# A nanobody against a DUF1310 family protein

The nanobody covers a surface of β-strands and adjoining loops on a DUF1310 family protein from Carnobacteriaceae. Exposed valines and phenylalanines lie there among acidic and polar side chains, with the target's C-terminal stretch along one side. All structures here are predictions, and the changes in binding are a computational model's assessment of them, not measurements.

Target sequence, possibly one domain of the protein: MKKIIKYATALSTIVLAGTAYQYKKQLDKQHLCDTILSNAKTDSRLQGHVVGSFINMTKEYSDVFDMNVFVGGVTTTQYTYDFVADAQTGALLALHQQIRL

Starting nanobody: EVQLVESGGGTVQPGGSLRLSCEVSGTVRFILRAGWDRQAPGKQRELVATIWGLNLTKYADSVKGRFAISRDKDKNTVYLEMNNLKPEDTAVYYCDVAFIPSGSRGTGDSWGQGTQVTVSS

Backbone model:
């Protein structure tokens, strides 16, 4: 009984520590992505009023920038834009105004 | 200079399947967004599917659950899996991409020439 309780307690502590680490890592990523979206929505190159935005929270390695990046978009009353951001710093690396069909 | 070559079109019976491919070549180092549009005779061009990065997708309501867009980053290729095809899916399908050329010289768009999909009995 004591031996079983001791192992179960130790396993619970290890799982809690790993869960807390993953939770903090997810919060840091979410904060960075929120900052990227704020920067994208306030970029001086945008035309019109912002009506929506999104970001793909799955990083992608880019040979062009030699780093991991996030991609996303901003929609305004006039245009739709695609963007690329540095996955470590949150700096906008590119902003693309979509050409209408 | 960027070229898009679509392939995989053809004629199938209703309920059939096709896989369209779009090979992107030239000075493309990164694709921000890829997609497929279609245009049937006498109709306006319609957005079918879009992918941002490798895994963020959006579909027209008329194709949800039947079509799947994907990318192969290593081949710079965009795919459209089309299942349970219907006569109303008959159209010319066009690949489109938003891309970053070599370095940070800005961005570009490119469209392919289209590939015909015909669904008939």

Residues are numbered sequentially along each chain, without an antibody numbering scheme. Every swap is in the binder, and each design is built on and compared with the best design so far.

At the start, the binder's CDR1 lies over target V64, V69, V71 and V84 and forms a salt bridge with target D82. CDR2 meets target F54, N56, T58 and E60, while CDR3 reaches target V64, F65, H96 and I99.

## 1. R29H/F30Y

R29H/F30Y, in CDR1, leaves predicted binding about the same. Binder H29 rests against target V64, as the arginine did. Binder F30 lay among target E60, S62, V69, V71 and V84; the tyrosine keeps V84, reaches F65 and hydrogen-bonds to E60, but leaves the others. CDR2 gains a backbone hydrogen bond to target E60 while losing bonds to target N56 and T58. Gains and losses appear to cancel, and the starting design stays.

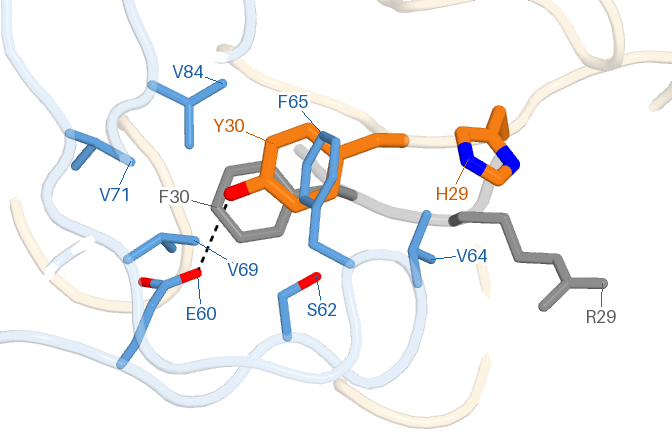
R29H/F30Y near target E60, V64, F65 and V84, with old side chains in gray, new ones in orange and target residues in blue. Each close-up shows one of several predicted models, with close polar atoms joined by dashes; the text follows the consensus of the predictions, so the two can differ.

## 2. W52V

With W52V, in CDR2, the modelled interface improves. The tryptophan lay against target F54 and hydrogen-bonded to target D82. Valine gives up that bond but keeps the F54 contact and the backbone hydrogen bond to target N56, and it adds contact with target V71. A compact hydrophobic side chain probably fits between F54 and V71 better than a broad indole ring. V52 is carried forward.

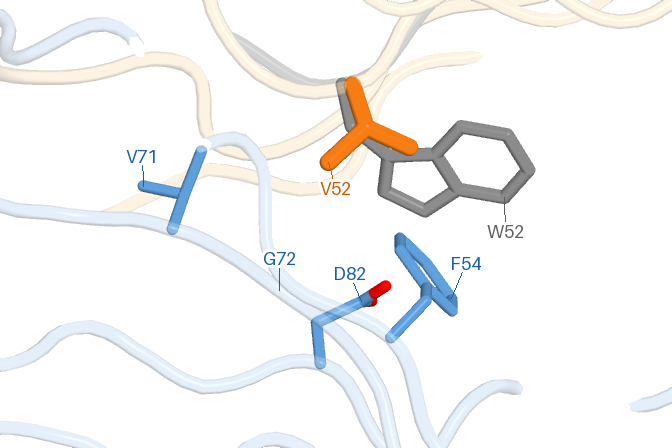
W52V with target F54, V71, G72 and D82.

## 3. G53Y/L54G/T107S

G53Y/L54G/T107S is computed to be strongly unfavorable. The model cannot place this binder reliably, so only the old contacts offer clues. Binder G53 sat at the edge of contact with target N56, E60 and V71, where a tyrosine may not fit. The other swaps remove the leucine that leaned on target E60 and trim the threonine that hydrogen-bonded to target H96. Any of them could contribute.

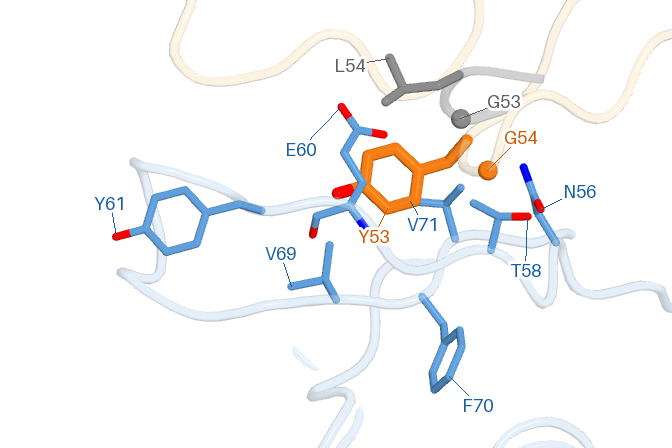
G53Y/L54G overlaid on the earlier design's pose, near target N56, T58, E60 and V71.

## 4. A98V

The modelled interface deteriorates with A98V, in CDR3. The alanine only grazed target D82 and H96, whereas valine presses against H96. Binder D37 and D96 gain salt bridges to target R100, but binder F30 loses touch with target V84. The added contacts bring no net benefit, perhaps because a branched side chain here nudges the binder out of its preferred seating. A98 stays.

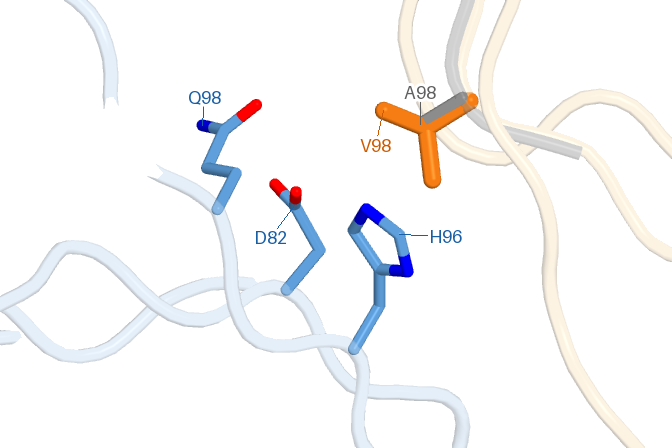
A98V beside target D82, H96 and Q98.

## 5. V52K/L56F/D109Q

Swapping V52K/L56F/D109Q makes the modelled interface deteriorate sharply. Binder K52 and F56 both still meet target F54, but position 52 loses target V71 and its backbone bond to target N56, and position 56 also loses N56. Binder N55 lets go of target T58. In CDR3, Q109 keeps the hydrogen bond to target H96 and adds one to the backbone of target I99. The losses cluster in CDR2, suggesting that a charge in the hydrophobic site, a bulkier ring nearby, or both disturb that loop.

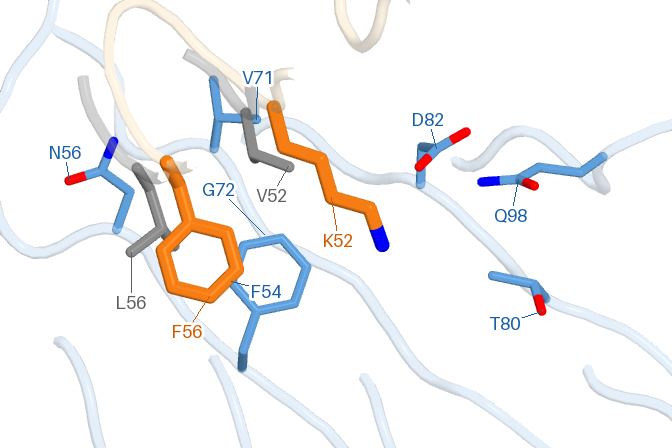
V52K/L56F with target F54, N56, V71 and D82.

## 6. L56F/D109P

L56F/D109P is also computed to be very unfavorable, and no dependable binding arrangement emerges. Binder L56 had fitted against target F54 and N56, while binder D109 hydrogen-bonded to target H96 and touched I99. Proline cannot make that side-chain bond and constrains the CDR3 backbone. L56F appears in both this design and the previous one, which makes it suspect without isolating its effect.

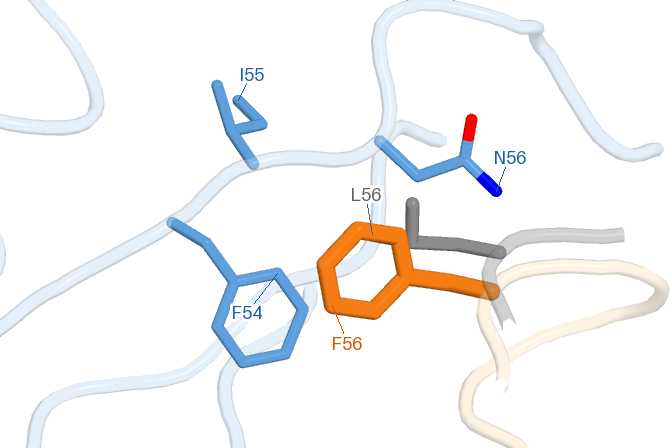
L56F next to target F54, I55 and N56.

## 7. F30Q/L32D

For F30Q/L32D, in CDR1, predicted binding falls steeply. The binder's position becomes uncertain. Its F30 had covered target V69, V71 and V84, and its L32 lay against target V84 and D82. Glutamine and aspartate would cover this valine-rich patch poorly, and the new aspartate would bring a negative charge close to target D82.

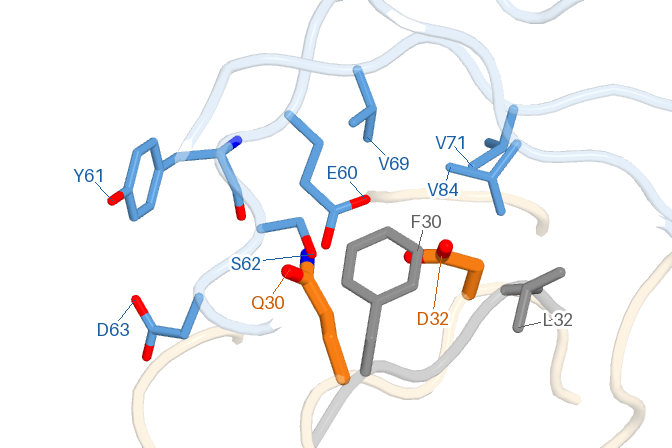
F30Q/L32D superimposed on the earlier design's pose, with target E60, V69, V71 and V84.

## 8. L54A/N55D/G108I

L54A/N55D/G108I is computed to be favorable. Binder A54 replaces the leucine's side-chain contact with a backbone hydrogen bond to target E60. Binder D55 keeps the asparagine's hydrogen bonds to target N56 and T58, both able to donate to a carboxylate. Binder I108 makes no lasting target contact, although neighboring D109 gains a bond to the backbone of target I99 and binder W111 returns to that residue.

There are apparent costs too: binder F30, K73 and T107 lose interactions, and binder D109 approaches the like charge of target D82. The contacts do not reveal which swap matters most, and all three are carried forward.

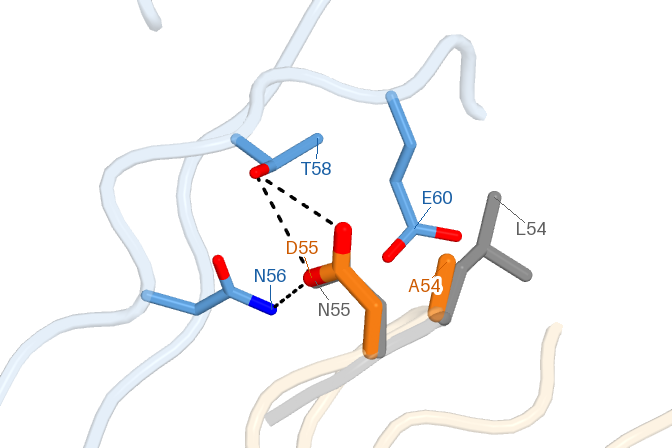
L54A/N55D with target N56, T58 and E60.

## 9. A98V

On this new background, A98V is computed to be strongly unfavorable. Valine again meets target H96, where the alanine now only skimmed target D82. Binder R33 and T107 gain hydrogen bonds to target Q98 and H96, and binder D109 moves away from D82. These changes look helpful and do not explain the result. Still, valine does worse than alanine on both backgrounds, suggesting that this position has little spare room.

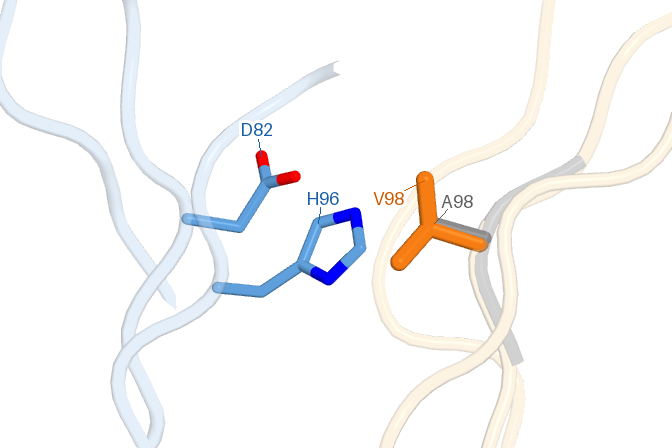
A98V near target D82 and H96.

## 10. L32F/R33G/G53I

With L32F/R33G/G53I, the modelled interface deteriorates severely. The prediction settles on no trustworthy complex. Binder R33 had supplied the salt bridge to target D82 and contact with Q98, both beyond the reach of glycine. The other swaps add bulk at binder L32, against target V84, and at binder G53, close to target N56, E60 and V71. Lost charge pairing and crowding are both plausible causes.

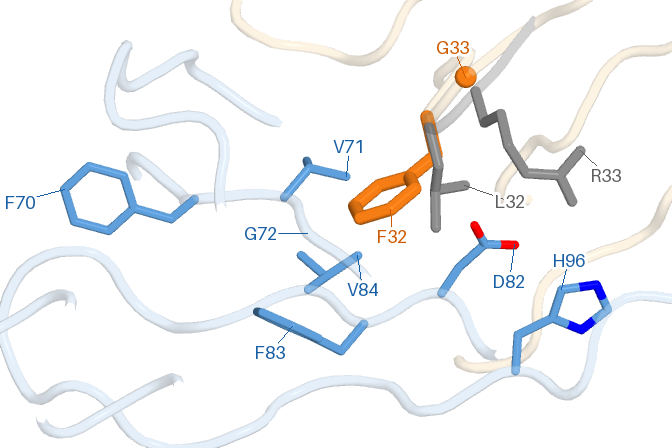
L32F/R33G laid over the earlier design's pose, with target V71, D82, V84 and H96.

## 11. A54K/S102D

The modelled interface improves after A54K/S102D. Binder K54 keeps the backbone hydrogen bond to target E60 and adds side-chain contact with it. A positive charge suits that acidic neighbor, although no salt bridge appears. Binder S102 had no steady contact, and D102 only brushes target V64. CDR1 also seems to sit more snugly, with F30 reaching target V64 and L32 reaching target V71 and D82. Both swaps are kept, their separate shares unresolved.

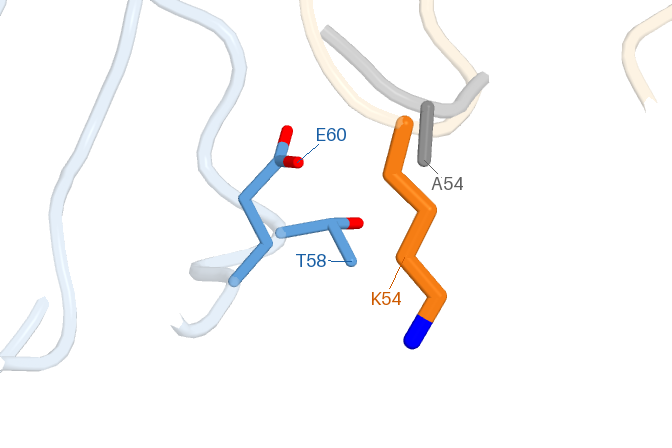
A54K beside target T58 and E60.

## 12. V52N

V52N is computed to be highly unfavorable. This swap alone leaves the model unsure how the binder docks. Asparagine is close to valine in size, but it would put a polar amide against target F54 and V71. Together with the tryptophan and lysine designs, this suggests that position 52 needs to be both compact and hydrophobic.

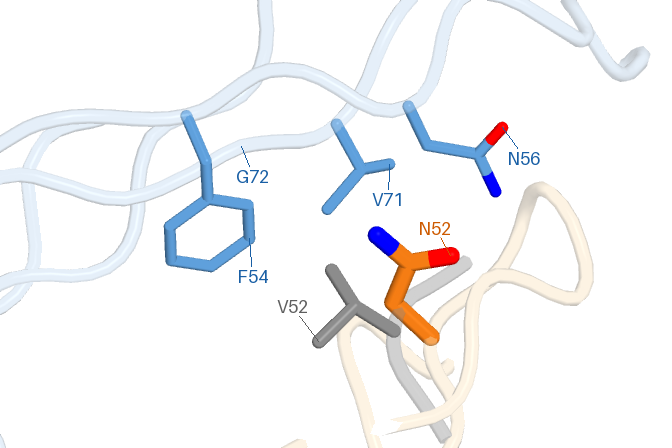
V52N placed on the earlier design's pose, among target F54, N56, V71 and G72.

## 13. L56R/I108G

Predicted binding drops markedly with L56R/I108G. Local contacts hardly change: binder R56 meets target F54 and N56 as leucine did, and position 108 remains at the fringe of target H96. Farther away, binder F30 loses target V64 and binder L32 loses target V71. Arginine may be a poorer partner for F54, or glycine may loosen CDR3, but the pair cannot separate these explanations.

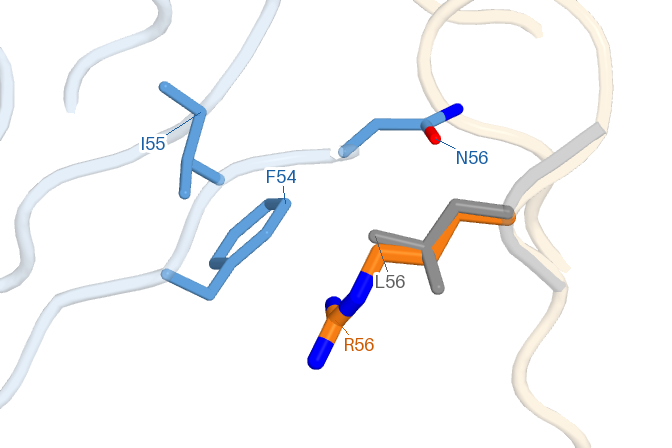
L56R with target F54, I55 and N56.

## 14. K54L

K54L is computed to be roughly neutral. The leucine lies against target E60 as the lysine did, without the backbone hydrogen bond. Neither that bond nor a positive charge therefore seems essential at this position. The best design so far keeps K54.

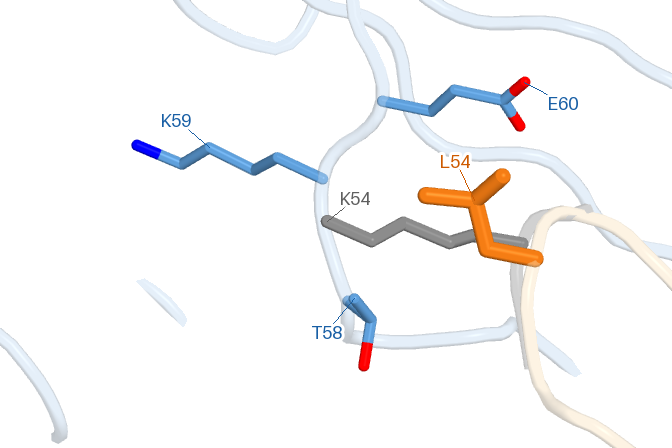
K54L alongside target T58, K59 and E60.

## 15. R33D

Under R33D, the modelled interface deteriorates drastically, leaving no credible docked position. Binder R33 formed a salt bridge with target D82 and touched Q98, although it also lay near the positive charge of target R100. Aspartate would remove that repulsion, but it is much shorter and would face D82 with a like charge. Pairing with D82 appears to matter far more than avoiding R100.

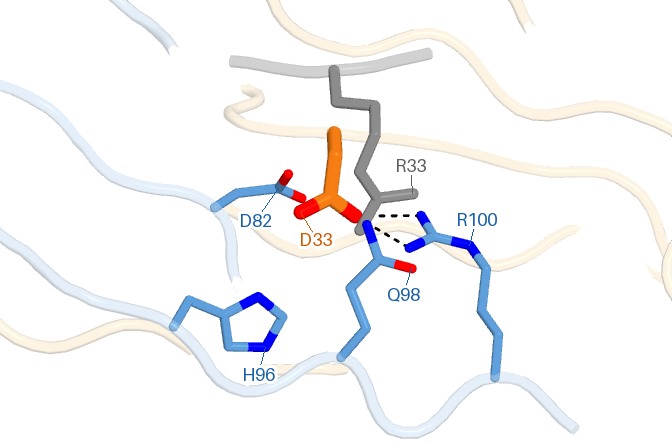
R33D overlaid on the earlier design's pose, with target D82, H96, Q98 and R100.

## 16. G53Y/D96K/D102I

G53Y/D96K/D102I is computed to be very unfavorable, with the binder's placement unresolved. Binder D96 had no persistent target contact, though it paired with target R100 in design 4, and lysine could repel that arginine. Binder D102 made only glancing contact with target V64. Tyrosine again puts a large ring at binder position 53, near target N56, E60 and V71. Every design that enlarges this glycine fares badly, but always with other swaps present.

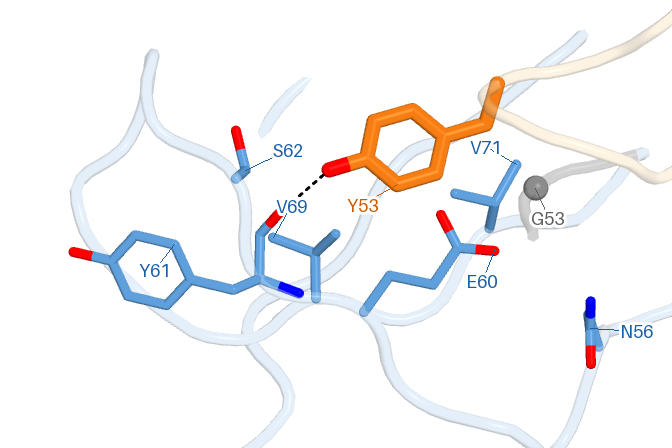
G53Y with target N56, E60, V69 and V71.

## The resulting design

Design 11 is the best overall, carrying W52V/L54K/N55D/S102D/G108I relative to the start. Its predicted binding is far better than the starting nanobody's, and its interface is modelled with confidence.

Final sequence: EVQLVESGGGTVQPGGSLRLSCEVSGTVRFILRAGWDRQAPGKQRELVATIVGKDLTKYADSVKGRFAISRDKDKNTVYLEMNNLKPEDTAVYYCDVAFIPDGSRGTIDSWGQGTQVTVSS

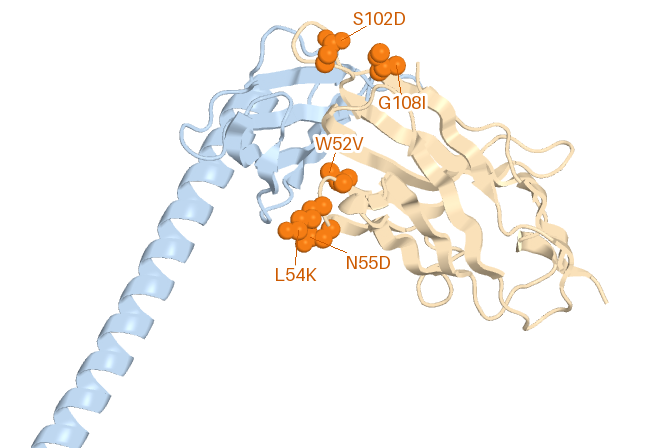
The whole final complex, with the target in pale blue, the binder in pale orange and side chains that differ from the start as orange spheres.

## What this target wants from a binder

The predictions favor hydrophobic cover over target F54, V71 and V84, supplied by binder F30, L32, V52 and L56. The clearest single-swap evidence is at binder position 52, where valine beats both tryptophan and asparagine, and at position 33, where arginine facing target D82 far outperforms aspartate.

Around that core, the favored design has hydrogen-bonding side chains at binder position 55, for target N56 and T58, and at position 109, for target H96. Binder I100 covers target V64 and F65, and framework residues D37 and K73 pair with target R100 and E60. Binder position 54 accepts lysine or leucine, while D55, D102 and I108 are supported only in combination with other swaps.

The predictions argue against polar side chains on the hydrophobic patch, an acidic residue at binder position 33, and valine in place of binder A98. More tentatively, they favor leaving binder G53 small and L56 unchanged.